Student: Which surface of the target does this minibinder cover?

Tutor: A mostly helical face of Cse2/CasB, a type I-E CRISPR-associated protein from Paracoccus. It has an alanine-rich center, a neighboring proline and leucine patch, and a rim of mainly basic side chains.

Student: The target sequence is: MTTLPDPQRRAIAAAAISAARAMRHLSTGAMAELRRMDGANPAPAFWRIAVRNPLMMDDQADWVTILRILALLTPKGDVPPEGRPLLHNKARPFGRVLCDGGDPAWQPQGDSPDGVVSERRLVQLLATRGPARAVALERAARMLAPRMQPGTGVDVAQIALALLDPDDTAPIARAYFRRLDGAPRIASEEKTE

The starting binder, 63 residues long, is: STGKELQFKAVEAFAKGAEKKYKKNGEMDPDVAEFLKNNPNYLEALKDIFGLDDDDDLFDFDD

Predicted complex (target, then binder):
């Protein structure tokens, strides 16, 4: 019922952030391998990251899913000498990104506005457990990937915790609805100034 | 200590350091200190989580 103890949550968070930092410098081929790997066939880059994050070995199937998701959310393209932009951004909570689709400028539209990942899909995601949670998270990531604005990022710790500490749903839901309900419903003429 | 235990011990060391300024690298388990020296991405992740920047000298492994 209760979430994981804080030290475990922080170690998971640090491992996820560490993996995102490593991904800044992985080749495009290594990133593609991460995107297509599964628990039966982890990519070589997974092992390179996991050697530096031994806790990943205890929950290997889940960490394979997590790293695949982080790779999906990392924009494709050549790697500059300084590395690609860091995916991890604690100012972009996962629930907010599910709502705005990875575009901070996104605005809800219509009389009954919905997030980029719909409210129905959010509720279904948060209700799943075990392997179903992993499937739902990957589905959400694949919806987000083509919309993620480069350099904007997402709190990758919250993505890892969404799988490894699945009962802690409130922070995700809170951030989603704060973004959906708090966004201005702006007609075009109101934004001309 | 296993590798997993080192990751958890590093979290605990940073939590204690964030609470008390006087805890320094010399008081850290040598195996944990070596792990952090060899894993700069994990060290930077801990600094981010605990709100530490380069000017916070509780634990300096950049050399």
């Amino acid at each position: 019922m209760t979430t994981l103890p804080d030290p475990q949550r922080r170690a998971i968070a640090a491992a996820a952030i560490s993996a995102a930092r490593a991904m800044r410098h992985l080749s495009t081929g290594a990133m593609a391998e991460l995107r297509r790997m599964d628990g039966a066939n982890p990519a070589p880059a997974f092992w390179r990251i996991a050697v530096r994050n031994p806790l990943m070995m205890d929950d290997q199937a889940d960490w394979v899913t997590i790293l695949r998701i982080l790779a999906l959310l990392t924009p494709k393209g050549d790697v500059p000498p300084e590395g690609r932009p860091l995916l991890h951004n604690k100012a972009r909570p996962f629930g907010r990104v599910l709502c705005d689709g990875g575009d901070p400028a996104w605005q809800p539209q219509g009389d009954s506005p919905d997030g980029v990942v719909s409210e129905r899909r959010l509720v279904q995601l948060l209700a799943t457990r075990g392997p179903a949670r992993a499937v739902a998270l990957e589905r959400a990531a694949r919806m987000l990937a083509p919309r993620m604005q480069p350099g904007t990022g997402v709190d990758v710790a919250q993505i890892a915790l969404a799988l490894l500490d699945p009962d802690d749903t409130a922070p995700i839901a809170r951030a989603y609805f704060r973004r959906l309900d708090g966004a201005p419903r702006i007609a075009s003429e109101e934004k001309t100034e | 200590s296993t590798g997993k235990e080192l990751q958890f011990k590093a979290v605990e060391a940073f939590a204690k350091g964030a609470e008390k300024k006087y805890k320094k690298n010399g008081e850290m388990d040598p195996d944990v200190a070596e792990f952090l020296k060899n894993n700069p991405n994990y060290l930077e992740a801990l600094k981010d989580i605990f709100g530490l920047d380069d000017d916070d000298d509780l634990f300096d492994f950049d050399d």

How is each candidate judged?

Tutor: Against the template, meaning the best design so far. All structures and outcomes here are predictions from a model, untested by experiment.

Student: What does G3F+L46Q do to the binder?

Tutor: It is strongly disfavored by the calculation. In the template, G3 on helix 1 only grazes target P54, while L46 on helix 3 rests against target A14. The candidate has no reliable docked position. A polar amide may suit the alanine surface poorly, or the new ring may crowd the proline; the two effects cannot be separated.

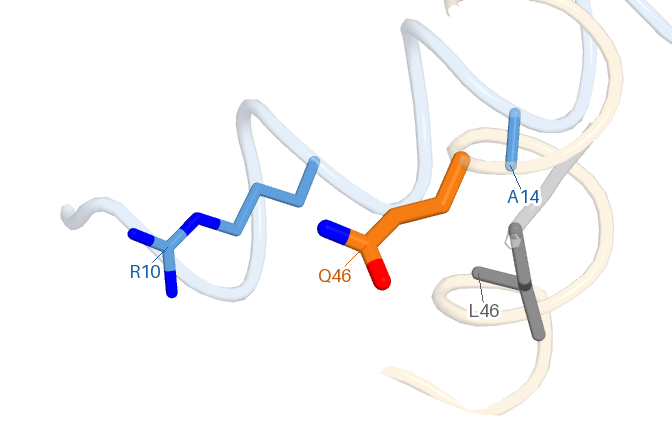
L46Q laid onto the template's pose near target R10 and A14, with the old side chain gray, the new one orange and target residues blue. Only one of the repeated predictions is pictured each time, with dashes for its possible hydrogen bonds; a bond that most other predictions lack is treated as absent in the text.

Student: And the mutation N38Q?

Tutor: It performs about the same in silico, so the template stays. Both amides reach from binder helix 2 to make a backbone hydrogen bond with target R52, and the extra methylene seems to matter little.

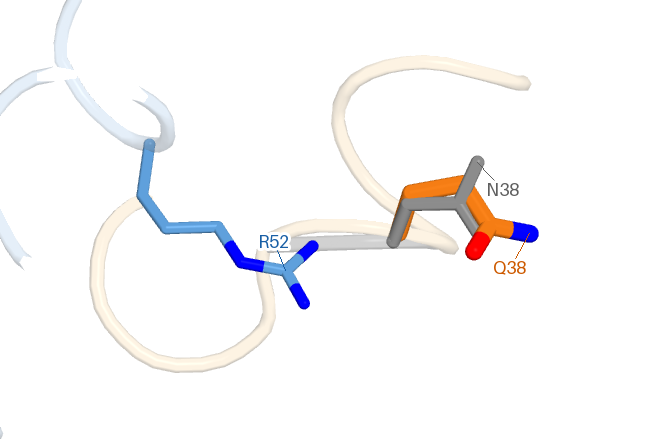
N38Q beside target R52.

Student: How about E44L+D48T?

Tutor: That candidate is far less likely to bind, by the model. On binder helix 3, E44 lies against target R21, and D48 hydrogen-bonds to target H88 while holding target K90 through a backbone hydrogen bond and a salt bridge. The candidate cannot be placed with confidence, plausibly because two negative charges facing a basic rim are gone.

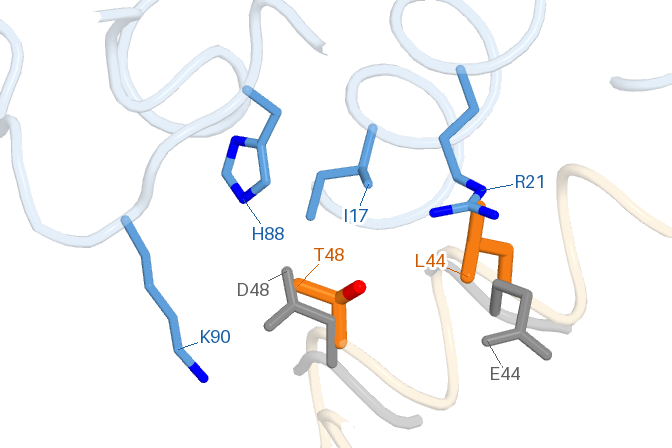
E44L+D48T laid onto the template's pose, with target I17, R21, H88 and K90.

Student: What happens with Y42M+L46F?

Tutor: The pair is computed to be highly unfavorable. Binder Y42 covers target A14, A15 and S18, with L46 also meeting A14, and no dependable complex emerges after the change. Both replacements are hydrophobic, which suggests that this surface needs a particular shape as well as nonpolar character.

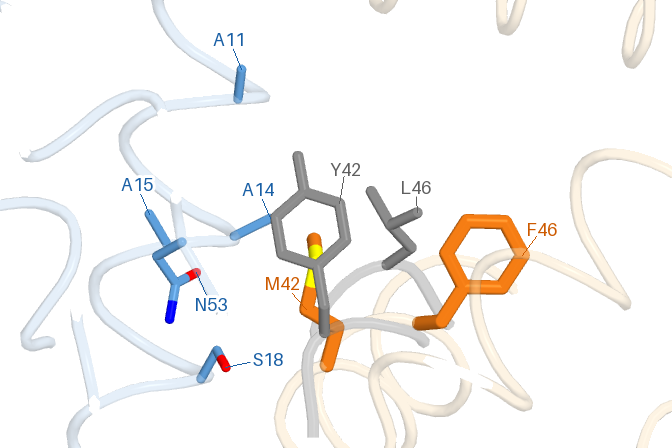
Y42M+L46F overlaid on the template's pose, near target A11, A14, A15 and S18.

Student: What about Q7M?

Tutor: It outperforms the template in silico and is carried forward. Q7, on binder helix 1, touches target N53, P54 and L55, hydrogen-bonding to N53 and the L55 backbone. M7 gives up those bonds but keeps the same neighbors. Methionine probably suits the proline and leucine better and costs less to remove from water. Elsewhere, binder N41 gains a hydrogen bond to target R21.

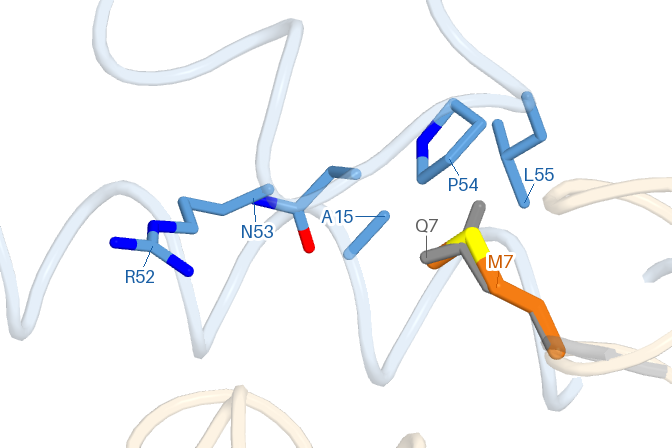
Q7M with target N53, P54 and L55.

Student: On that template, how does K4Q+V11E fare?

Tutor: It underperforms in silico and is dropped. On helix 1, Q4 still touches target L55 and D58, but a hydrogen bond replaces K4's salt bridge to D58. V11 nestles against target P7, R10 and A11; E11 loses A11 and forms a salt bridge with R10. Binder Y42 and I49 also gain contacts, with target S18 and R10 respectively. Apparently these gains do not offset the lost ion pair, the lost nonpolar fit, or both.

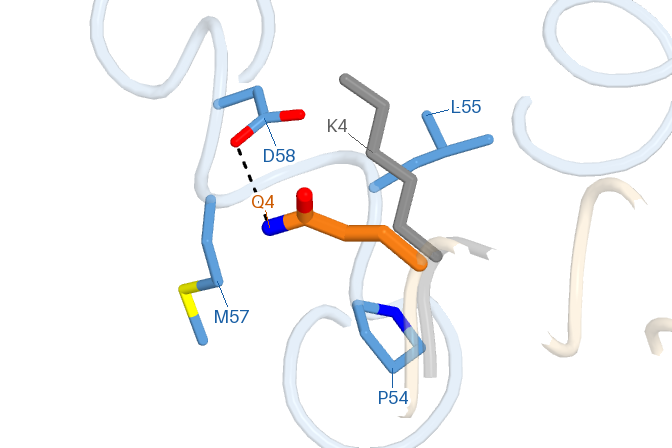
K4Q near target L55 and D58.

Student: What does N41D do?

Tutor: The calculation finds little difference, and N41 stays. This helix 3 position touches target S18 and R21 either way, and its hydrogen bond to R21 becomes a salt bridge. The added attraction may be canceled by the cost of stripping water from a charge.

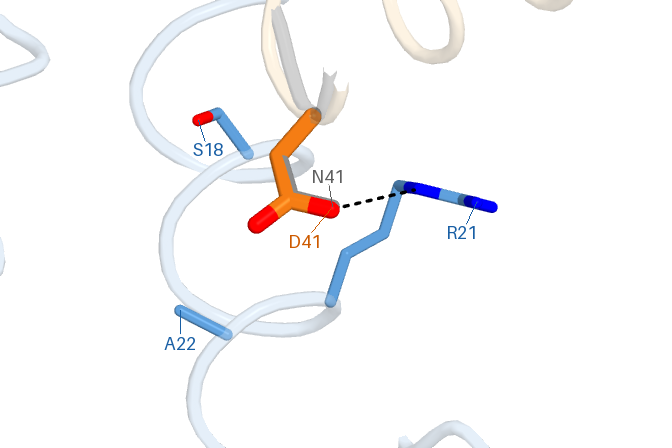
N41D with target S18, R21 and A22.

Student: And Y42R+D48E?

Tutor: The calculation heavily disfavors it. No trustworthy arrangement replaces the one with binder Y42 over target A14, A15 and S18, and binder D48 at target H88 and K90. Arginine would bring charge onto a largely nonpolar patch, while glutamate keeps its charge but may reach too far. Either could be responsible.

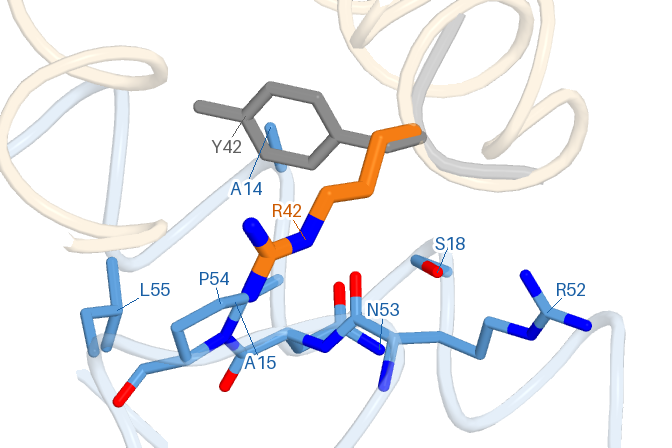
Y42R laid onto the template's pose, near target A14, A15, S18 and N53.

Student: What comes of F8L+K23L?

Tutor: This candidate is more likely to bind, by the model, and becomes the template. F8 on binder helix 1 touches target Q8 and A11, whereas the smaller L8 touches only Q8. Binder position 23 lies in a loop, without lasting target contact before or after. The contacts do not explain the gain, and neither mutation can be credited alone.

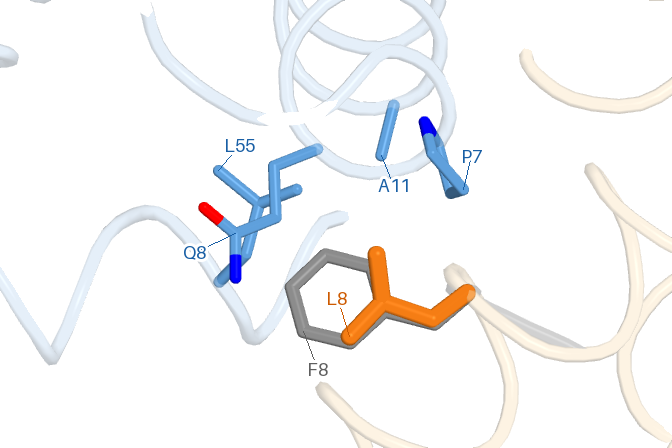
F8L with target P7, Q8, A11 and L55.

Student: How does N41D+L58F compare?

Tutor: It comes out level in silico and is not kept. Binder D41 again trades a hydrogen bond for a salt bridge with target R21, and binder loop position 58 has no persistent target contact with either side chain.

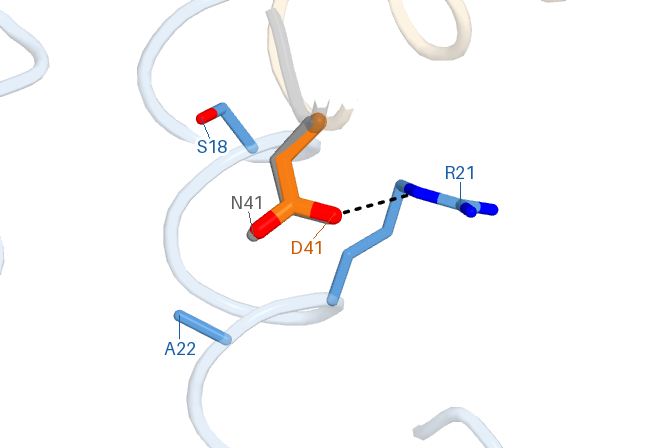
N41D beside target S18, R21 and A22.

Student: What about N39V+A45F?

Tutor: It underperforms severely in silico. Binder N39, in a loop, leans on target R52, and A45 on helix 3 sits against target A14 and I17. The model finds no convincing placement for the candidate. A phenyl ring in a methyl group's space could push the helices apart, although N39V may contribute.

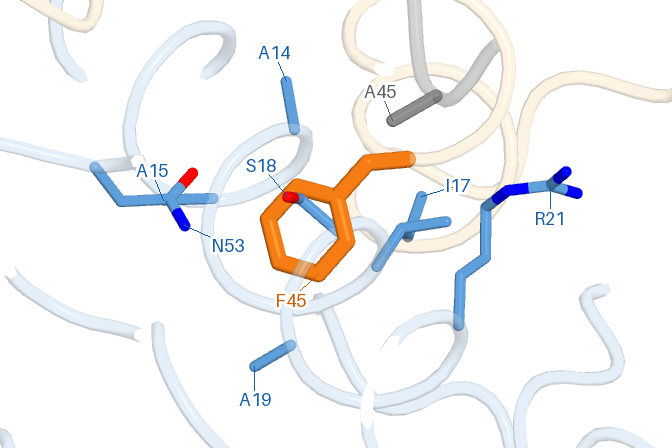
A45F overlaid on the template's pose, with target A14, I17, S18 and R21.

Student: And D48N by itself?

Tutor: It is computed to be very unfavorable. Binder N48 keeps the hydrogen bond to target H88 and the backbone hydrogen bond with target K90, but loses the salt bridge. Farther away, binder F35 leaves target P54, and binder Y42 leaves target A15 and S18. Since asparagine nearly matches aspartate in size, the charge probably helps seat the wider interface. That fits the candidate containing D48T; the one containing D48E keeps the charge but alters its reach and also replaces Y42.

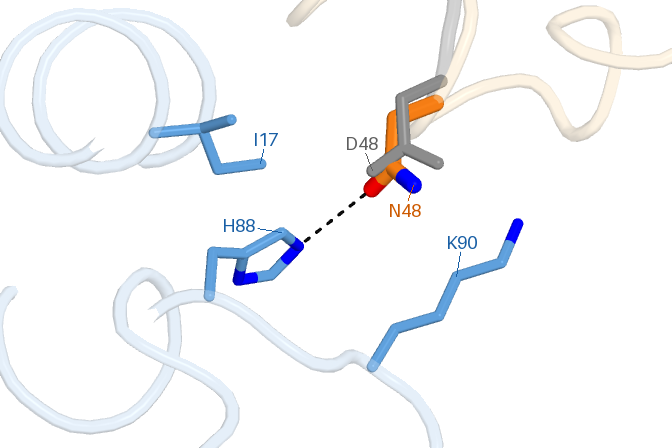
D48N with target I17, H88 and K90.

Student: What does L58F do alone?

Tutor: It is neutral by the calculation, so the template stands. Neither leucine nor phenylalanine in this binder loop engages the target consistently. Binder D48 picks up some packing against target K90, with no evident benefit.

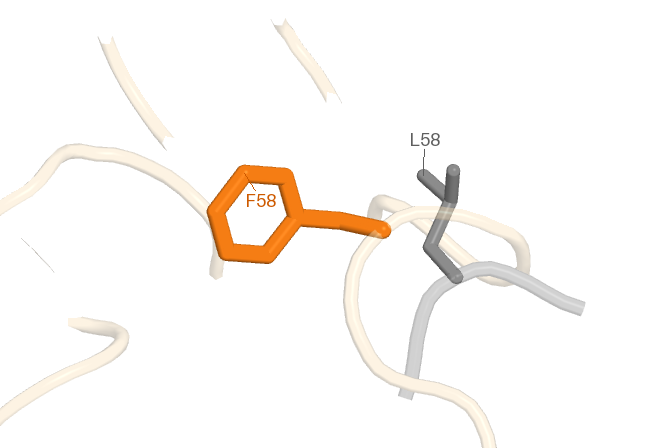
L58F, with no target residue close enough to be drawn.

Student: And N41D alone on the current template?

Tutor: It is about as likely to bind, by the model, and is not adopted. Binder D41 still touches target S18 and R21, and its salt bridge to R21 again seems worth no more than asparagine's hydrogen bond.

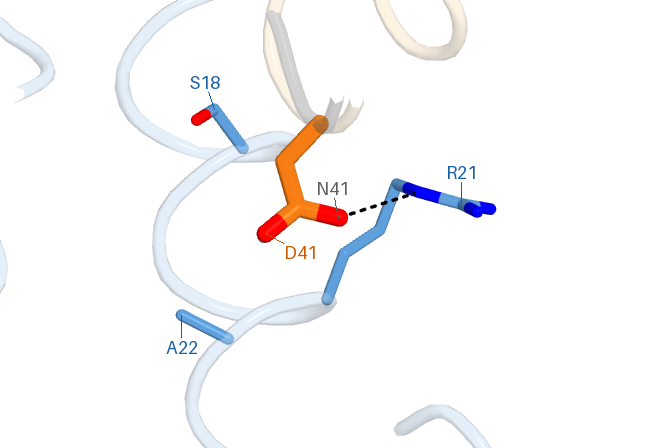
N41D near target S18, R21 and A22.

Student: How does K4A+D57E fare?

Tutor: It roughly matches the template in silico, which stays in place. Binder A4 retains contact with target L55 but loses the salt bridge to target D58. Binder loop position 57 has no stable target contact in either form. That salt bridge therefore looks dispensable, which hints, without proving it, that V11E is the costlier half of K4Q+V11E.

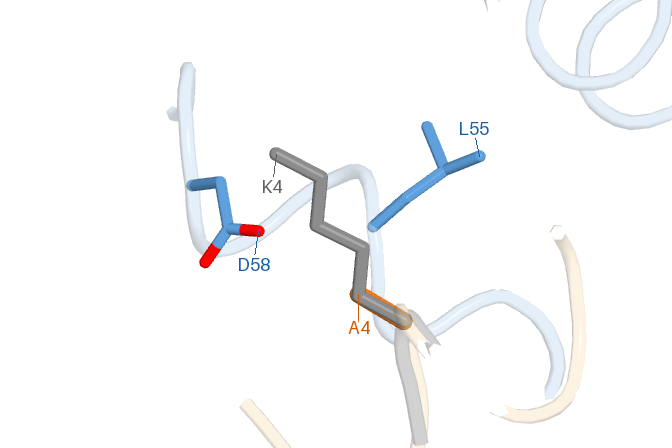
K4A with target L55 and D58.

Student: Which design comes out best overall?

Tutor: The one carrying Q7M+F8L+K23L, which the calculation strongly favors over the start, with a confidently predicted interface.

Its sequence is: STGKELMLKAVEAFAKGAEKKYLKNGEMDPDVAEFLKNNPNYLEALKDIFGLDDDDDLFDFDD

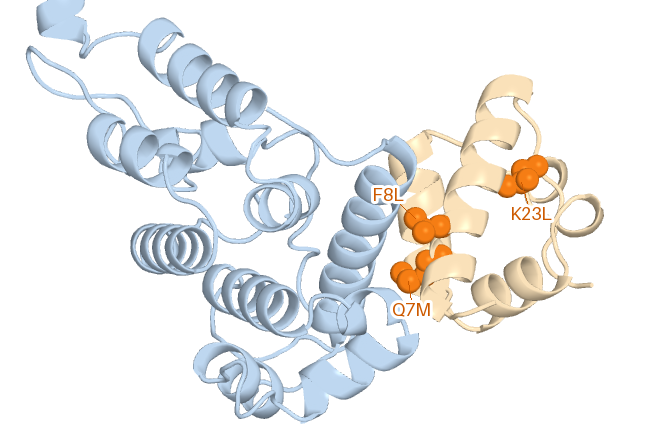
The final complex, with the target pale blue, the binder pale orange and the side chains of Q7M+F8L+K23L as orange spheres.

Student: So what does this target want from a binder?

Tutor: The predictions favor a binder whose helix 3 fits closely over the target's alanine-rich face, with aromatic Y42, small A45, and aliphatic L46 and I49 around target A14. Added bulk, polarity or reshaping at binder positions 42, 45 and 46 looks risky, though that evidence comes from paired mutations. The clearest predicted need is aspartate at binder position 48, beside target H88 and K90, where even the matching amide is strongly disfavored.

On helix 1, the predictions favor methionine at position 7 against target P54 and L55, probably nonpolar valine at 11, and leucine at 8 together with leucine at loop position 23. Binder positions 4, 38, 41, 57 and 58 tolerate some change. The model gives no reason to add salt bridges for their own sake; it favors keeping the one at binder D48 and preserving the close nonpolar fit beside it.